The target is an HNH nuclease domain-containing protein from Coriobacteriales, possibly just one domain of it, and the binder is a nanobody.

Target sequence: MIVPRYDWELDALLREQRKRNGHDRAFYNSARWRRLRARVLAEFHGESQYELGLEPSRYVPAETVHHVMHVDEYPGWALSEFALDADGNLIRNLIPLSHAAHDIAHGRFGKNVRAQAALTDEMW

Starting nanobody: QVQLVESGGGLVQAGGSLRLSCAASGNIGNLNIVGWYRQTPGSQRELVATIPSSNGRYAGNTNYVDSVKGRFTISGDNAKNTVYLQMSSLKPEDTAVYYCNLVEWNILDMKNTNYWGQGTQVTVSS

Co-folded model of the target and the binder:
Amino acid sequence: MIVPRYDWELDALLREQRKRNGHDRAFYNSARWRRLRARVLAEFHGESQYELGLEPSRYVPAETVHHVMHVDEYPGWALSEFALDADGNLIRNLIPLSHAAHDIAHGRFGKNVRAQAALTDEMW
Amino acid sequence: QVQLVESGGGLVQAGGSLRLSCAASGNIGNLNIVGWYRQTPGSQRELVATIPSSNGRYAGNTNYVDSVKGRFTISGDNAKNTVYLQMSSLKPEDTAVYYCNLVEWNILDMKNTNYWGQGTQVTVSS
């Protein structure tokens, strides 16, 4: 398996789509994303990873696959299960989450209307 | 808090083998990646190999940098919370300090947290 690399072509494509459309729906509706999302959900047995980490652990269905490297900031990582952080370390990029956990991941840092629209599109 | 203890480094002749160990202790989260990185003086740290885990089990797809494929094997022992790097057909170019890294997705801030060992020297003489 190959160390993941930032996809500059995808970056340019998604930034242009967002500039044109005002949102990322085309990406989240794409066949490439839907296939990757399905593969990641299957890998994690459809379970939200947030509630599994709680004490006590709870099993809750995942309703989305969350991007740790947010699509609006790092579009070149959008189709990669793993990414590299700023220091070149391999990290998990795609994390299955429940709706409630996904809201926690985004809502605590407050973002403009476009950021909240991106969050809604990520749920699909 | 996670602590990582590396072992198994040393001096070996080209063509030889070594096995590095990375023993993890402390409160290890459910979702993490263990990796080996190496660094020579004056260079950036290079990813060598990784093994992901979920629910504390090392069963995910392994990753290798091209220069070590077919020569190095990363594996995990869930009972010991230990990850191994089996290095075979060693070359002088493999000479470096090897660092163990554990990256866990942290539920408190929804971000990845890195933990590093202190490093173990591998020296391959010609």

The site combines target helices, loops and a stretch of strand where Arg92 follows the hydrophobic Leu90 and Ile91. Numbering runs sequentially along each chain, without an antibody scheme. Every structure and outcome here is computed, not measured. Each trial alters the template, the best design so far, and all substitutions are in the binder.

How does a variant with leucine 31 to phenylalanine and asparagine 32 to tyrosine compare with the starting template? Its predicted affinity falls short. In CDR1, Tyr32 spreads over the target's Phe44, Gln49, Arg92 and Ile95, but Phe31 abandons leucine's contacts with Phe44 and Arg92. The binder shifts and loses hydrogen bonds to the backbone of target Leu52 and Leu90, which may outweigh the gain.

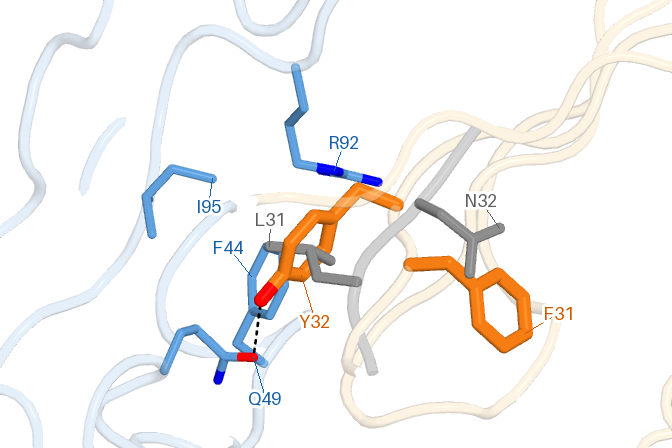
Leucine 31 to phenylalanine and asparagine 32 to tyrosine near target Phe44, Gln49, Arg92 and Ile95, with old side chains gray, new ones orange and target residues blue. In every panel, a dashed line is a polar contact in that particular model; the description keeps to bonds found in a majority of the models.

How does the binder fare with leucine 31 to isoleucine and asparagine 32 to aspartate? It is predicted to bind more tightly, and becomes the template. Ile31 also lets go of the target, but where Asn32 only grazed the target's Arg92, Asp32 forms a salt bridge. The pose shifts, and framework Tyr37 gains a hydrogen bond to the backbone of target Gly88. Charge pairing is a plausible reason, though neither substitution is tested alone.

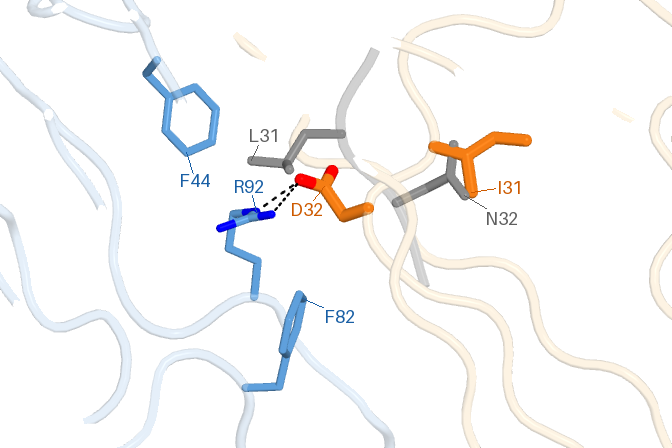
Leucine 31 to isoleucine and asparagine 32 to aspartate near target Phe44, Phe82 and Arg92, with the old binder laid onto the new pose.

Do aspartate 32 to tyrosine, valine 103 to alanine, glutamate 104 to glutamine and leucine 108 to arginine weaken the interaction? Yes, the prediction is far weaker. Tyr32 forfeits the bridge to the target's Arg92. In CDR3, the smaller Ala103 hardly reaches target Leu90 and Ile91, Arg108 loses leucine's contact with Gly53, and position 104 stays uninvolved.

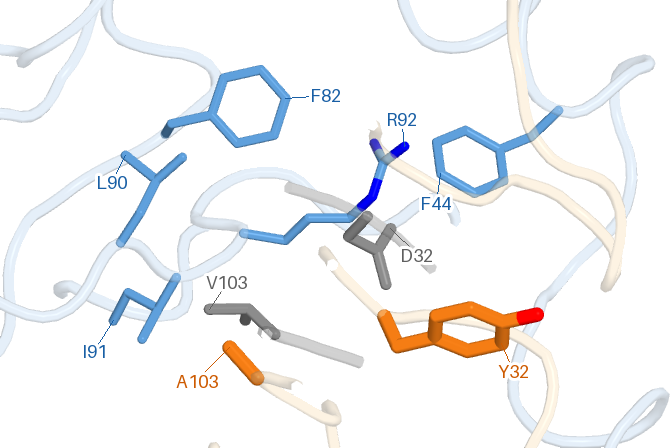
Valine 103 to alanine and aspartate 32 to tyrosine near target Phe44, Phe82, Leu90, Ile91 and Arg92.

Would a variant with isoleucine 33 to arginine, serine 53 to glycine, valine 103 to methionine and asparagine 114 to tyrosine beat the template? Probably not; it is expected to fall far short. Arg33 keeps isoleucine's contacts with the target's Phe82 and Leu90 but brings positive charge close to Arg92, a likely repulsion. Met103 trades target Ile91 for Arg92, and Gly53 loses serine's faint contacts. Tyr114 adds a hydrogen bond to the target's Leu90 backbone without rescuing the design.

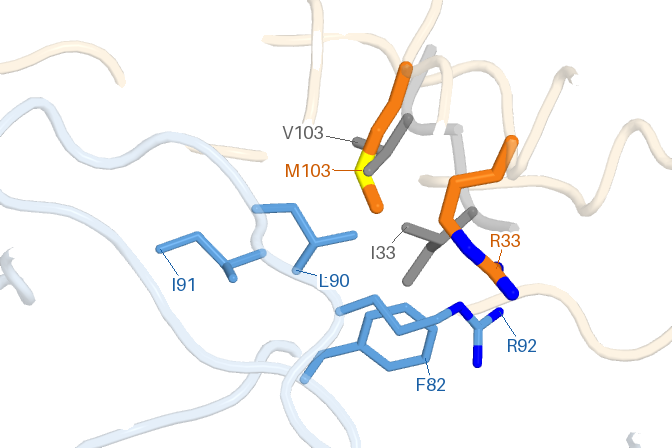
Valine 103 to methionine and isoleucine 33 to arginine near target Phe82, Leu90, Ile91 and Arg92.

Do isoleucine 33 to valine and isoleucine 107 to proline reduce affinity? Yes, predicted affinity drops sharply. Val33 still meets the target's Phe82 and Leu90, while Pro107 keeps Tyr50 and exchanges Gln49 for Gly53. Elsewhere, binder Leu47 leaves target Leu90 and Pro52 leaves Phe82, so the shorter valine may seat this hydrophobic patch less well.

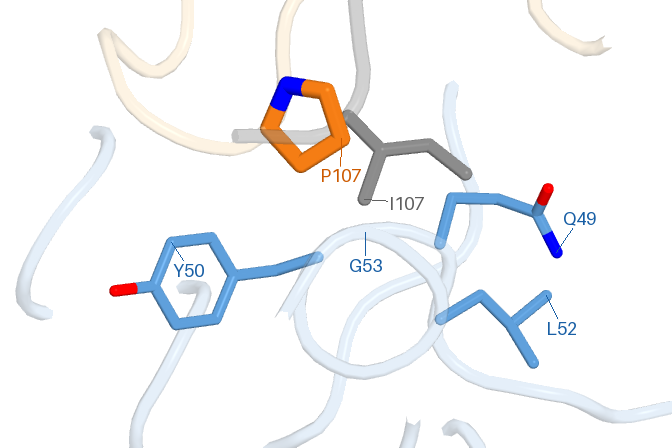
Isoleucine 107 to proline near target Gln49, Tyr50, Leu52 and Gly53.

If we introduce asparagine 30 to arginine and isoleucine 33 to valine, should we expect improvement? No, expect a steep decline. Arg30 merely brushes the target's Phe44, Gln49 and Leu52, where asparagine had no lasting contact. Val33 retains its partners, but the Tyr37 bond to target Gly88 disappears. Valine's second appearance in a large loss casts suspicion on it.

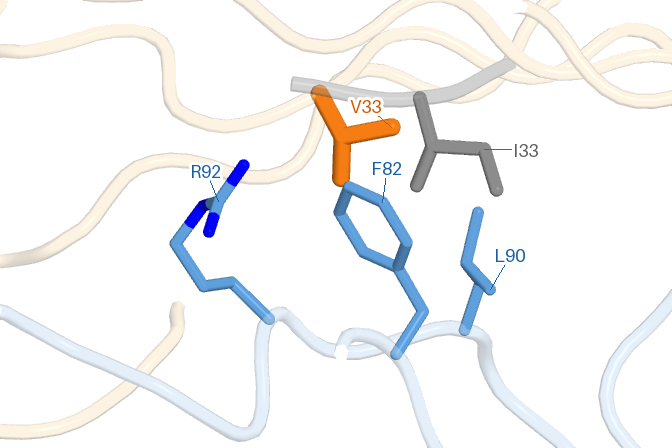
Isoleucine 33 to valine near target Phe82, Leu90 and Arg92.

Where do isoleucine 33 to leucine and isoleucine 107 to threonine leave affinity? Far below the template's, by prediction. Leu33 still touches the target's Phe82 and Leu90, and Thr107 keeps Tyr50 but loses Gln49. Binder Thr50 also parts from target Leu90, and Met110 from Ile104. Leucine matches isoleucine's size but branches differently, so shape may matter, although the polar threonine could share the blame.

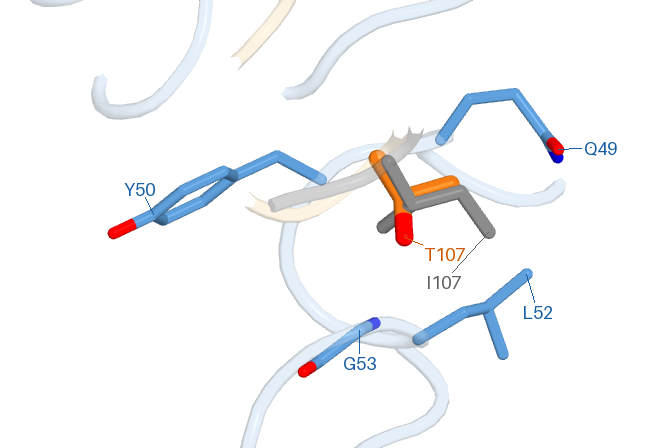
Isoleucine 107 to threonine near target Gln49, Tyr50, Leu52 and Gly53.

How does the binder hold the target with asparagine 30 to arginine and glutamate 104 to glutamine? More tightly in the model, so both substitutions join the template. Arg30 now forms a salt bridge with the target's Glu43 and rests against Phe44, despite lying near the positive Arg92. Gln104, like the glutamate, makes no steady contact, while binder Trp105 gains a hydrogen bond to the backbone of target Gln49. Arginine's presence in this improvement further implicates Val33 in the earlier loss.

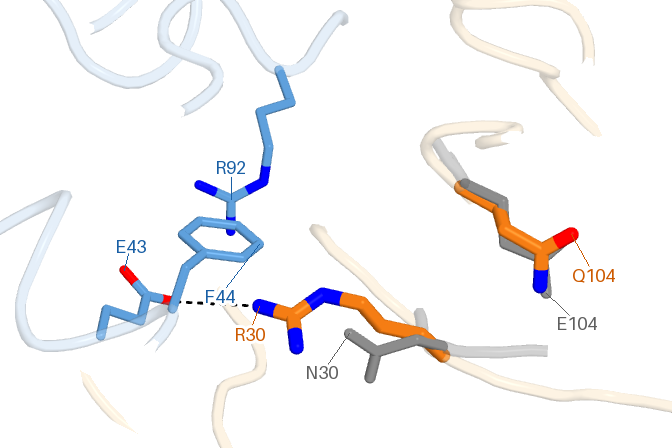
Asparagine 30 to arginine and glutamate 104 to glutamine near target Glu43, Phe44 and Arg92.

Is the interaction weakened by aspartate 32 to serine, glycine 35 to leucine, leucine 108 to valine and methionine 110 to proline? Yes, greatly in the prediction, which cannot place the binder reliably. New contacts are therefore unknown. The substitutions remove the charge facing the target's Arg92, add bulk near Leu90, shorten the residue on Gly53, and replace a methionine that spans Tyr50, Leu97, Ala101, Ile104 and Ala105. Any could contribute.

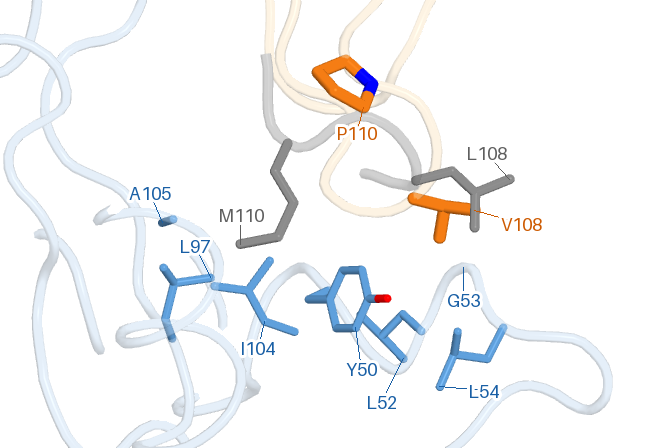
Methionine 110 to proline and leucine 108 to valine, laid onto the earlier pose near target Tyr50, Leu97, Ile104 and Ala105.

Would aspartate 32 to asparagine, valine 103 to alanine, isoleucine 107 to proline and methionine 110 to leucine beat the template? Probably not; predicted binding is weaker. Neutral Asn32 cannot form the salt bridge with the target's Arg92, and binder Arg30 loses its bridge too. Ala103 draws back from target Leu90 and Ile91, Pro107 touches only Gly53, and Leu110 misses Leu97 and Ala101, which the longer methionine reached.

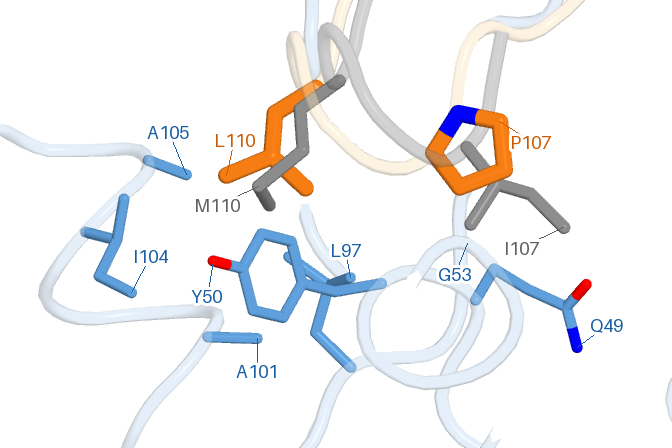
Methionine 110 to leucine and isoleucine 107 to proline near target Gln49, Tyr50, Gly53, Leu97, Ala101, Ile104 and Ala105.

Do arginine 57 to asparagine and valine 103 to alanine lower affinity? No, predicted affinity stays about the same, and the template stands. Position 57, in CDR2, is uninvolved either way, and Ala103 keeps the target's Leu90 while losing Ile91. The Arg30 bridge to target Glu43 vanishes, perhaps offset by new contacts from binder Asn114 and Trp116 to target Asn89. Alanine alone thus seems unlikely to explain the earlier declines.

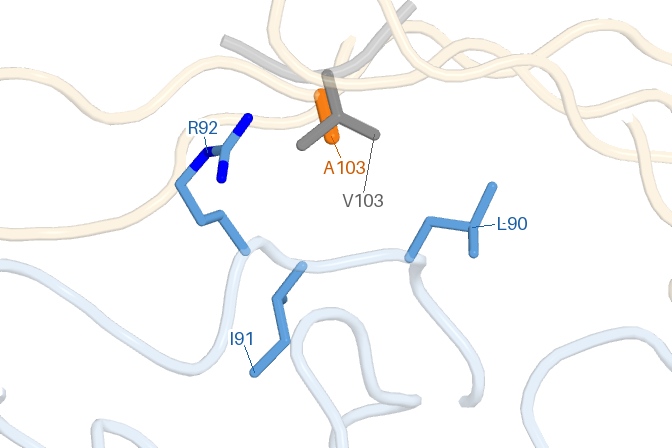
Valine 103 to alanine near target Leu90, Ile91 and Arg92.

Should we expect improvement from serine 53 to glycine, serine 54 to arginine, isoleucine 107 to proline and aspartate 109 to leucine? Yes, improvement is predicted, and all four enter the template. The contacts do not explain it. Gly53 remains marginal, Arg54 loses serine's hydrogen bond to the target's Glu43, Pro107 keeps Tyr50 but not Gln49 or Leu52, and position 109 stays clear of the target. Proline might steady CDR3, but no substitution can be credited individually.

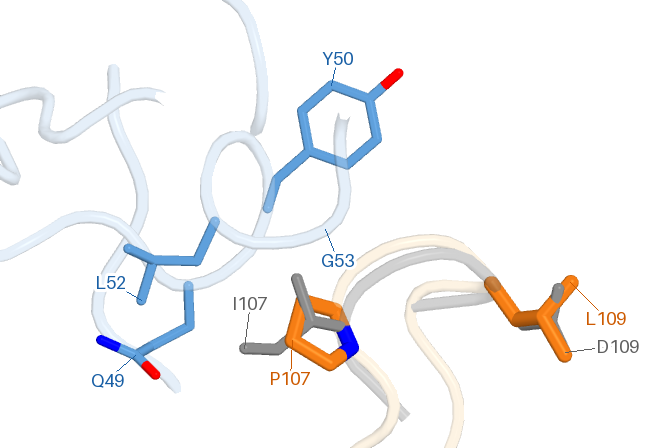
Isoleucine 107 to proline and aspartate 109 to leucine near target Gln49, Tyr50, Leu52 and Gly53.

How do valine 34 to methionine and asparagine 112 to tryptophan compare with the template? They fall far short in predicted affinity. Met34 loses valine's slight touch on the target's Leu90. Trp112 preserves asparagine's contact with target Ile91 and hydrogen bond to the Arg92 backbone, and extends to Ile95. Yet the binder shifts, pulling Arg30 off target Glu43 and Phe44. The large ring may gain contact at the expense of overall fit.

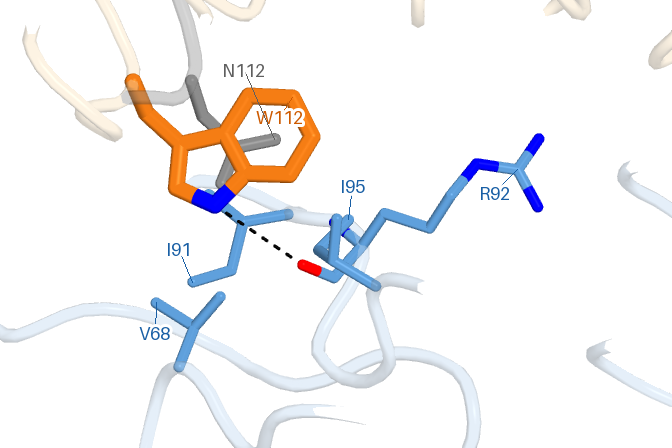
Asparagine 112 to tryptophan near target Val68, Ile91, Arg92 and Ile95.

How does the binder behave with aspartate 32 to glutamate, glycine 53 to proline, tryptophan 105 to serine and leucine 108 to phenylalanine? It is predicted to bind far more weakly, with no dependable placement. Serine lacks the ring that lay against the target's Val68 and Ile95, and glutamate lengthens the acid facing Arg92. Proline constrains CDR2, while phenylalanine enlarges the residue beside target Gly53. Their effects cannot be separated.

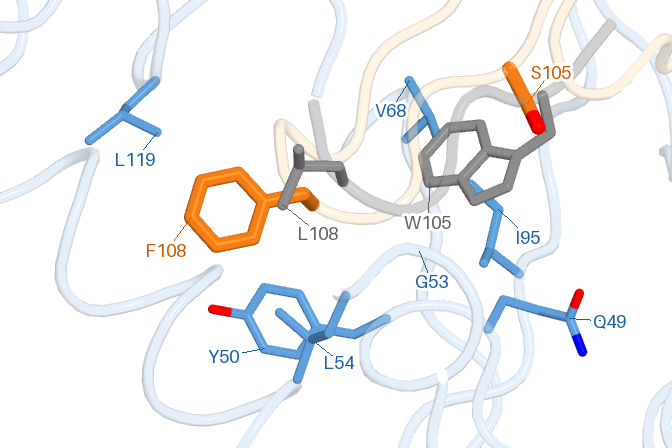
Leucine 108 to phenylalanine and tryptophan 105 to serine near target Gln49, Tyr50, Gly53, Val68 and Ile95.

Do arginine 30 to leucine, aspartate 32 to glutamate, glycine 35 to tyrosine and asparagine 112 to aspartate weaken the interaction? Yes, severely in the model, which again finds no trustworthy arrangement. Leu30 cannot pair with the target's Glu43, Tyr35 may crowd Leu90, and Glu32 and Asp112 alter residues that held Arg92. These are only possibilities without a reliable structure.

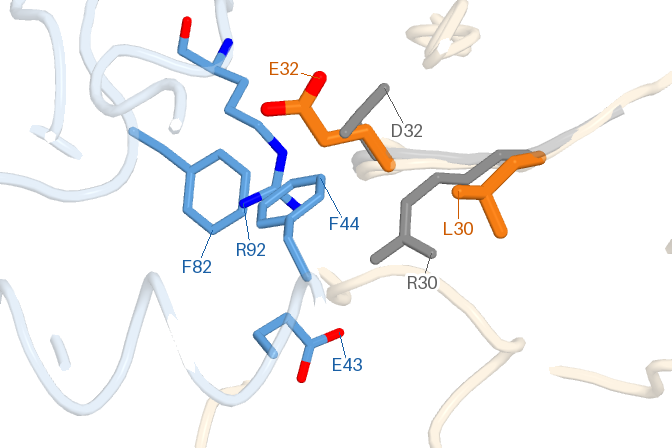
Arginine 30 to leucine and aspartate 32 to glutamate, laid onto the earlier pose near target Glu43, Phe44, Phe82 and Arg92.

The best design therefore carries Arg30, Ile31, Asp32, Gly53, Arg54, Gln104, Pro107 and Leu109. It is predicted to bind far better than the starting nanobody, with a confidently modelled interface.

Final nanobody: QVQLVESGGGLVQAGGSLRLSCAASGNIGRIDIVGWYRQTPGSQRELVATIPGRNGRYAGNTNYVDSVKGRFTISGDNAKNTVYLQMSSLKPEDTAVYYCNLVQWNPLLMKNTNYWGQGTQVTVSS

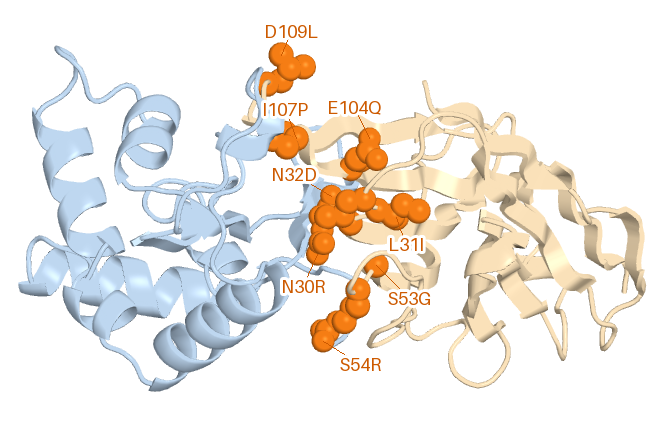
The whole final complex, with the target pale blue, the binder pale orange and side chains that differ from the start as orange spheres.

What does this target want from a binder? The predictions favor a CDR1 with a short acid at 32 facing the target's Arg92 and isoleucine at 33 against Phe82 and Leu90. Arginine at 30 suits target Glu43 and Phe44, though its salt bridge appears dispensable. In CDR3, they favor tryptophan at 105 against target Val68 and Ile95, a long, flexible methionine at 110 across Tyr50 and the Ala101 to Ala105 helix, and a compact asparagine at 112 bonding to the Arg92 backbone. Binder position 103 tolerates valine or alanine, and 107 accepts isoleucine or proline. The framework contributes too, with Tyr37 bonding to the backbone of target Gly88 and Leu90, and Asn63 holding the target's N terminus.

The predictions discourage losing the aspartate at binder position 32, replacing Ile33 even with a close relative, and adding bulk at 35 or 112. Because the substitutions always come in groups, these preferences remain inferences.